Side-chain changes in a minibinder against a nuclear transport factor 2 family protein

The target is a nuclear transport factor 2 family protein from Flavobacteriaceae.

Target sequence: MGLKKPLPTKKIPSKIKMKENHRIKQAIIDFVKGGDTSDVELLDKVLHKDFRVTNNGFMGTSGITIVTKNEYLNKIKSGVFGGLPRQLEILEIDQSGKIASVKLRIESAENDFISYNSFVLDADKEWKLINNLAVVKSKKNELK

Starting binder sequence: GVILTPFQEKALQVLRREKKENGGTISLERVQEILKAMFFDQQQPAELYDETVELLYSIVTGE

Predicted complex (target, then binder):
């Protein structure tokens, strides 16, 4: 993600990029569905072996909090993670070769937040989620 | 009665299961640990953490 913000131009993605964007979109949908339904098998398929959930400054703490794939799946199995439906909106899919970033907006009754999701294309030509990075924006601050 | 959000209802279910699997008890430290993980996963606002811990700990230990 560069610092440059090009002015909007009329862009027509290539047919190959459009097909890969659909596959990436399906992969992020599967990730969210897998979490929401506690589907460990689906999550295992969509997550890269080196998948991490990353948060910076979680609950006001300094530093980086990282959850590994195995920790994530174990917490899904135990019910500590997942099992609640989420409303999501895909704001952007930005693909460059064998990598992509998906910007999501996730809405709940109390929160409106952004997550960035990094994908890699593996040797089997499957898009795998390798990093989930999120920030929380409290709706409480907007009720003045 | 207390009206719980869907997140709080799920969290209470998890705490009740943990209590049952731990012989009918659950420590405050364990409640805090579980809720911290659930706040992380569901990206809940940090400012709700202390009151949520207090509320759900009171409910689950009062059963």

Every structure and every judgment of binding below comes from computation, not experiment.

The first mutant combines V14N, K36R, F39Y and Q44N, and it ranks far lower than the starting design. Originally, V14 in binder helix 1 rests on target G79, K36 and F39 in helix 2 lie against target F58, and loop residue Q44 only grazes the surface. The mutant cannot be placed reliably, and no single change can be blamed. The starting design remains the incumbent.

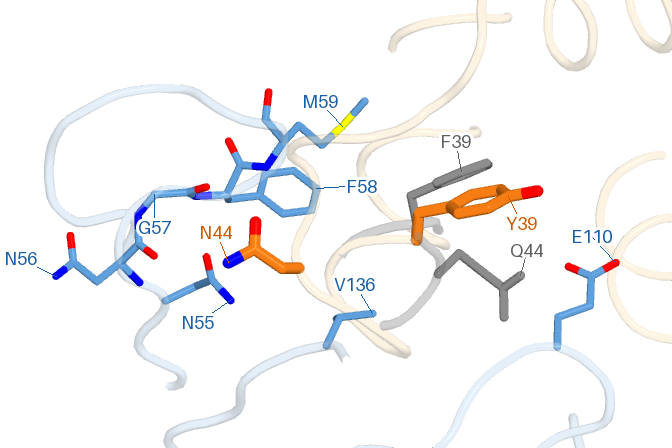
F39Y and Q44N laid onto the earlier pose, with old side chains gray, new ones orange, and target residues including F58, M59 and E110 blue. Dashes in these pictures mark polar contacts in a single prediction; the discussion ignores those that don't recur across predictions.

K10T, in helix 1, comes out behind in the prediction. K10 lies against target L84, while the mutant's position on the target is uncertain. A short, branched threonine may lack the reach of lysine's hydrocarbon stem.

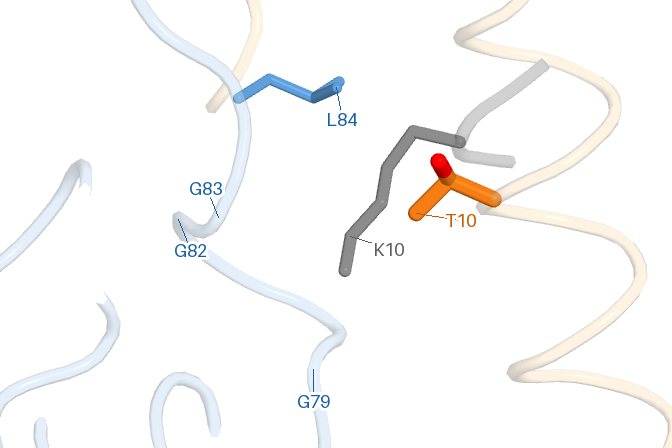
K10T beside target G82, G83 and L84.

Q44L is predicted to be helpful and gives a new incumbent. In the loop between helices 2 and 3, glutamine only brushes target E110, N111 and V136. Leucine settles against E110, which also gains a contact with binder F7. The nonpolar stem of this glutamate probably offers a surface for hydrophobic packing.

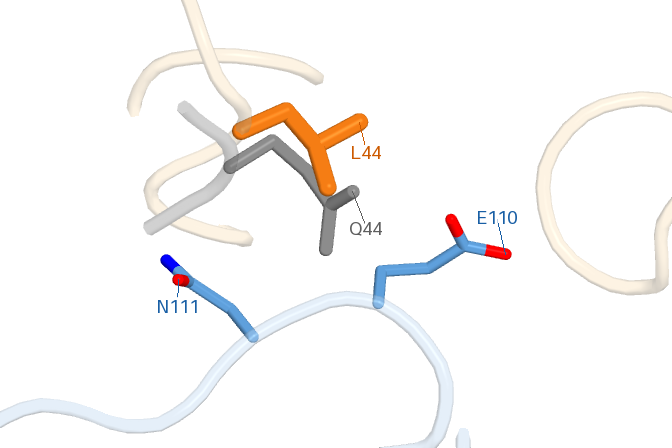
Q44L with target E110 and N111.

With D41L, in helix 2, the design is expected to be a much weaker binder. D41 touches target F81 and hydrogen-bonds to the backbone of target G82. Leucine's side chain cannot make that bond, which may be why the mutant has no dependable binding mode.

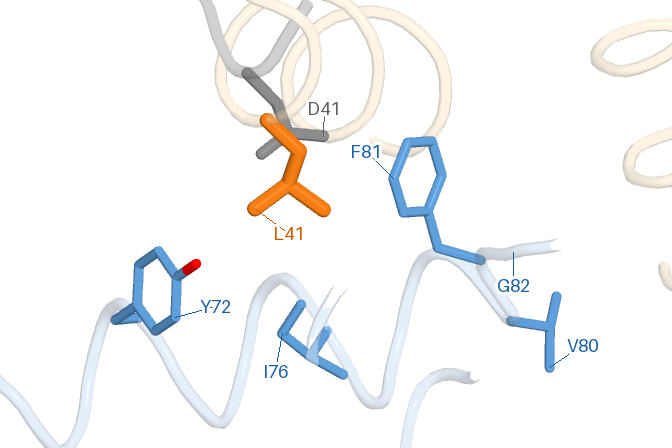
D41L near target Y72, F81 and G82.

Y49F, in helix 3, ranks level with the incumbent and is not adopted. Either ring lies against target M59, suggesting that the tyrosine hydroxyl contributes little.

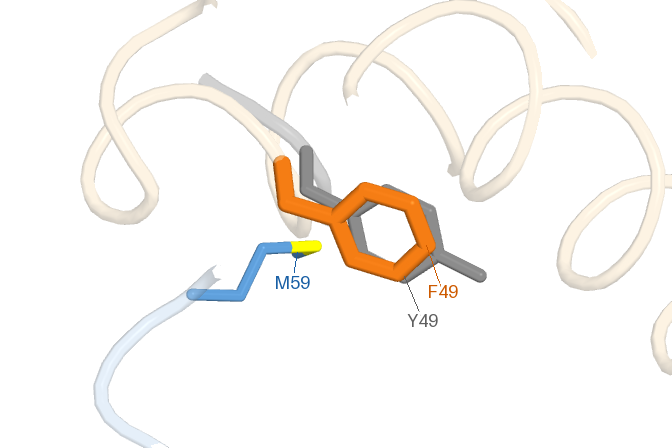
Y49F next to target M59.

The loop change Q43R comes out ahead in the prediction and is carried forward. Glutamine contacts target F113 and A134 and forms a backbone hydrogen bond to target N111. Arginine preserves these interactions, lies along target N55, and adds hydrogen bonds to target N55 and N132. Its long stem and terminal donors appear to suit a site where nonpolar walls lead to asparagine acceptors.

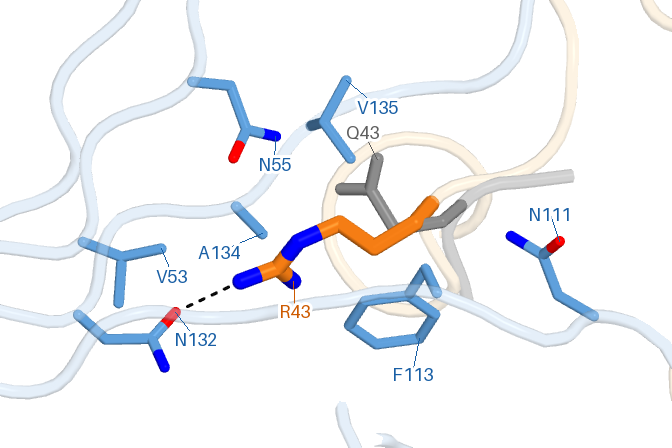
Q43R among target N55, N111, F113, N132 and A134.

D41Y is superior by the score and joins the incumbent. Tyrosine gives up aspartate's hydrogen bond to the target G82 backbone, but fits against target Y72, F81, G82 and R86 and hydrogen-bonds to R86. Binder Q42 meanwhile loses contact with target L84. Given the leucine result, the benefit probably reflects a broad ring with a polar tip rather than hydrophobicity alone.

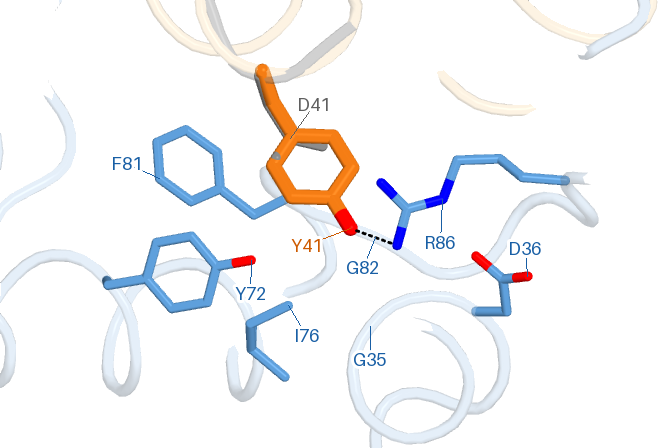
D41Y among target Y72, F81, G82 and R86.

L44K is predicted to be harmful. Lysine forms a salt bridge with target E110, but the packing of both binder L44 and F7 against that residue disappears. An exposed charge pair competes with water and may be worth less than the nonpolar contacts it replaces.

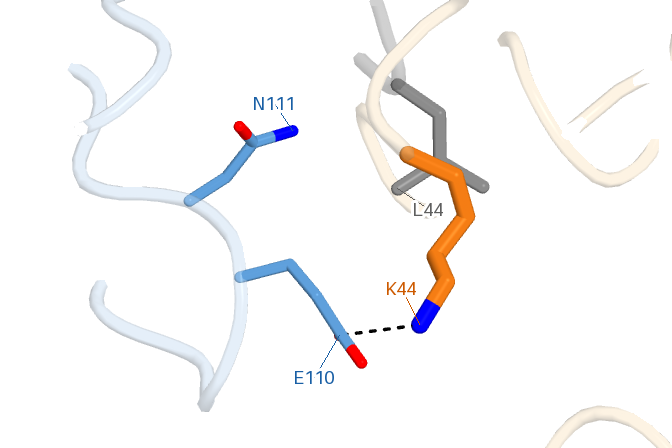
L44K with target E110 and N111.

K36R alone is predicted to be harmless, though it brings no gain and is not retained. This helix 2 position shifts its contact from target F58 to the neighboring M59, so either long, basic side chain seems adequate.

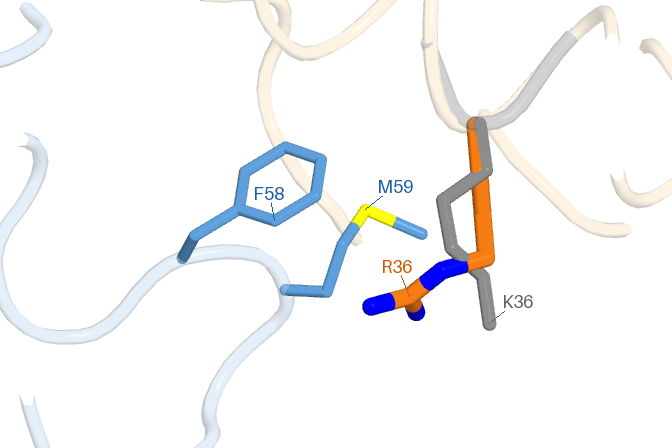
K36R beside target F58 and M59.

A mutant carrying K20R, R30K, Y41D and R43Q falls far behind in the prediction. Binder positions 20 and 30 make no lasting contact with the target before or after. The reversions remove the tyrosine's contacts with target Y72 and R86 and the arginine's hydrogen bonds to target N55 and N132. Binder A37 also leaves target K75, while binder Q42 trades a backbone bond to target N111 for contact with L84. The reversions are the likely cause, since each undoes an earlier gain.

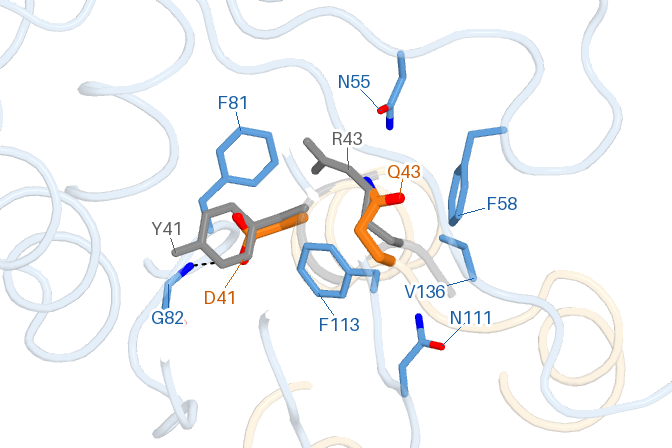
R43Q and Y41D near target N55, F81, G82, N111 and F113.

Together, F7L, Q42E, E47W and Y49F rank higher, and all four enter the incumbent. In helix 1, L7 keeps phenylalanine's packing and backbone hydrogen bond with target E110 and also reaches L84. At the end of helix 2, E42 retains a backbone bond to target N111 and adds contact with E110. In helix 3, W47 meets target K139, where glutamate had no stable partner, and F49 stays on target M59. Binder P6 gains target A109, while binder F39 slips away from target F58. The gain cannot be assigned to any one change.

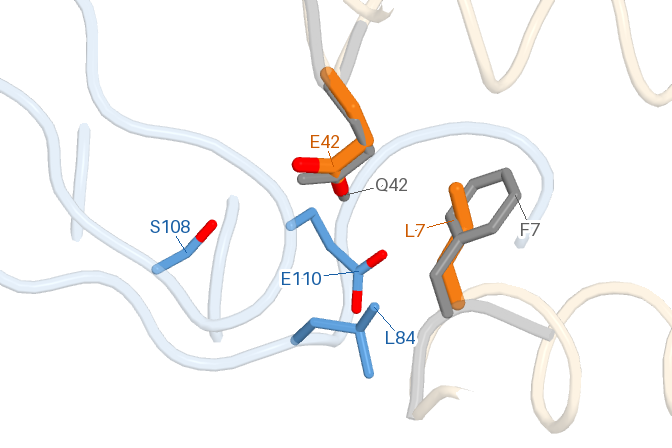
Q42E and F7L with target L84, S108 and E110.

The combination of L7F, F39V, F40L and A46V is far inferior by the score. In the incumbent, F40 of helix 2 nestles among target V53, N55, F58, T65, V67 and F81, with a backbone hydrogen bond to N55. Leucine retains only the F58 contact. Binder position 7 loses target L84 and its backbone bond to E110, whereas V39 touches target F58 and V46 remains on target M59. Removing the ring from the largely nonpolar pocket is a plausible main cause, although F40L is not tested alone.

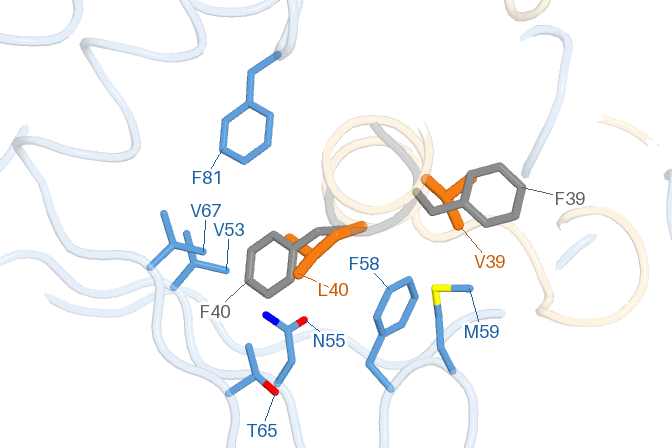
F40L and F39V among target V53, N55, F58, T65, V67 and F81.

P6E, K10E, Y41V and F49I jointly give what is expected to be a far weaker binder. Beforehand, binder P6 touches target A109, K10 hydrogen-bonds to the backbone of target V80 and G82, Y41 occupies the site by target R86, and F49 rests on target M59. The mutant has no trustworthy placement. Glutamate cannot donate lysine's hydrogen bonds and valine lacks tyrosine's ring and hydroxyl, so both may contribute, but their effects are not separated.

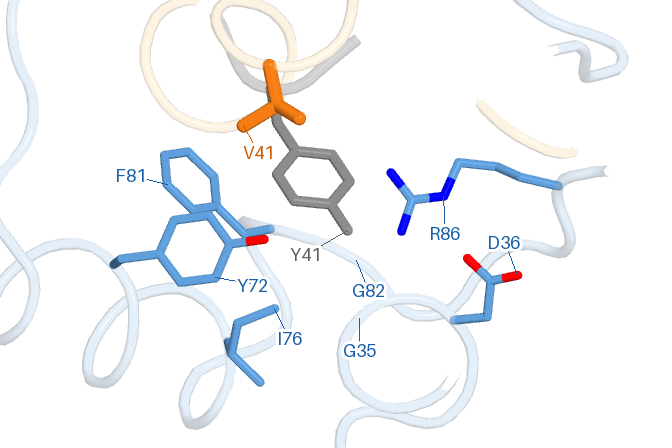
Y41V laid onto the earlier pose, near target Y72, F81, G82 and R86.

Y41D by itself ranks far lower. Tyrosine engages target Y72, F81, G82 and R86, and without it the model finds no convincing arrangement of the complex. Although earlier designs accommodate aspartate, the incumbent appears to depend heavily on the tyrosine.

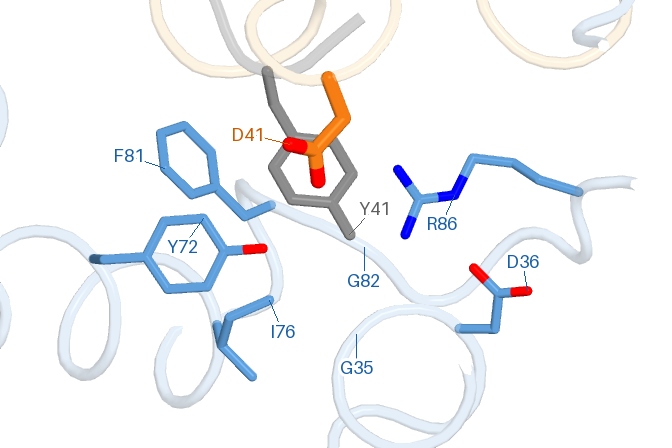
Y41D near target Y72, F81, G82 and R86.

W47D leaves the prediction essentially unchanged, and W47 stays. Tryptophan lies against target K139, which aspartate scarcely reaches. This packing therefore seems dispensable and is unlikely to explain the gain of the mutant that introduced it.

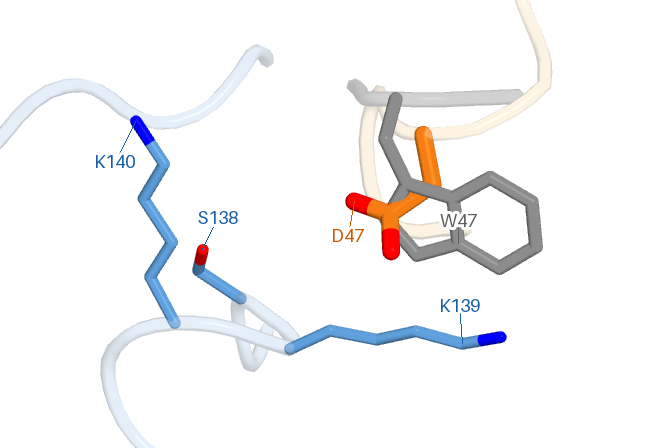
W47D beside target S138, K139 and K140.

R43H comes out behind the incumbent in the prediction. Histidine keeps the hydrogen bond to target N55, the backbone bond to N111 and the contacts with F113, A134 and V136, but loses the bond to N132 and the packing along N55. Binder F39 also replaces K36 against target M59. Like glutamine, histidine is probably too short to span both N55 and N132.

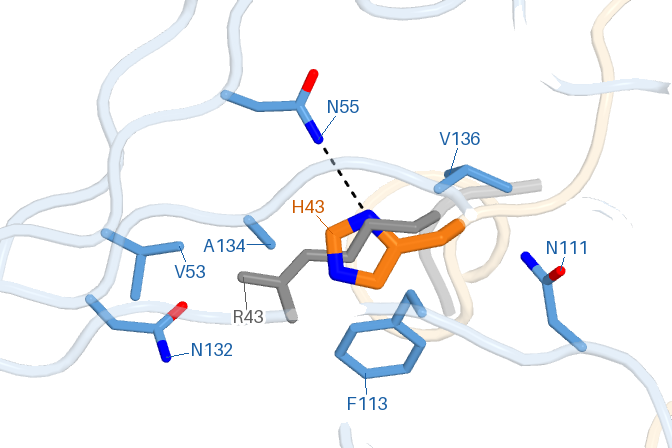
R43H among target N55, N111, F113, N132 and V136.

L44A is inferior by the score. Leucine covers target E110 and N111, whereas alanine only skims N111 and V136, and binder R43 loses its contact with target V136. A new hydrogen bond from binder T5 to target E110 and renewed contact between binder F39 and target F58 apparently do not compensate. Together with the glutamine and lysine results, this points to a need for nonpolar bulk at position 44.

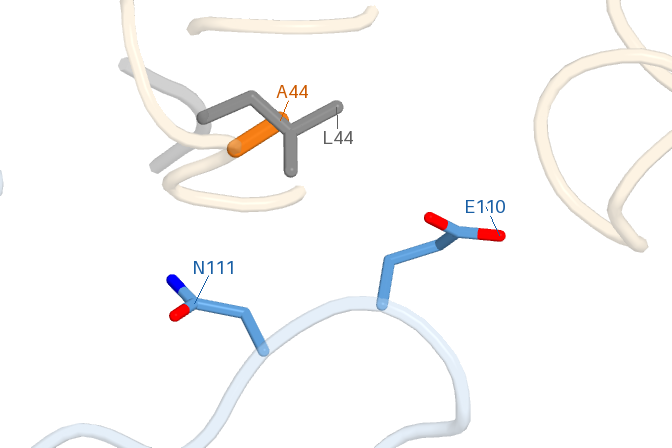
L44A with target E110 and N111.

V14L, in helix 1, ranks about the same as the incumbent and is not kept. Valine sits at the fringe of target S78, G79 and V80, while leucine makes firmer contact with G79 and V80. Binder A37 gains target V80, but binder L7 loses target L84, so the gains and the loss may cancel.

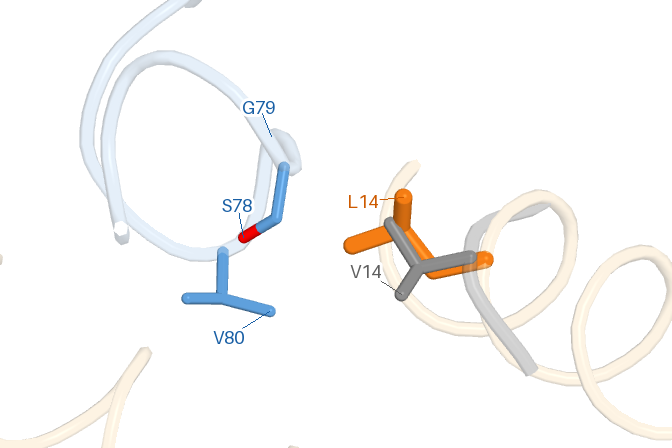
V14L beside target S78, G79 and V80.

The best design overall carries F7L, D41Y, Q42E, Q43R, Q44L, E47W and Y49F. It ranks far higher than the starting design, and its interface is modelled with confidence.

Final binder sequence: GVILTPLQEKALQVLRREKKENGGTISLERVQEILKAMFFYERLPAWLFDETVELLYSIVTGE

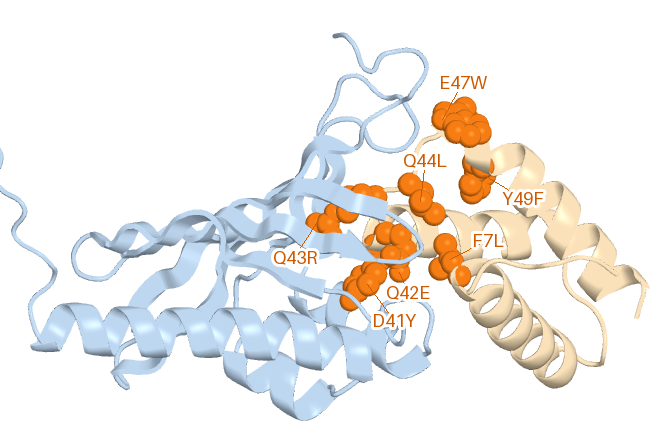
The final complex, with the target pale blue, the binder pale orange, and side chains that differ from the start as orange spheres.

The predictions favor an interface centered on the end of binder helix 2 and the following loop. The clearest preferences are an aromatic ring with a hydrogen-bonding tip at position 41, for target Y72, F81 and R86; a long hydrogen-bond donor, arginine, at 43, for target N55 and N132; and a sizable nonpolar side chain, leucine, at 44, against target E110 and N111. Lysine is favored at 10, where it reaches the backbone of target V80 and G82. Phenylalanine at 40 appears to fill the pocket around target V53, V67 and F81, although that evidence, like the support for binder L7 and E42, comes from combined changes.

Binder positions 14, 36, 47 and 49 tolerate the single changes tried, and an added contact there need not improve the ranking. The predictions argue against aspartate or leucine at 41, shorter side chains at 10 and 43, and replacing L44 with a small or polar residue, even one that forms a salt bridge.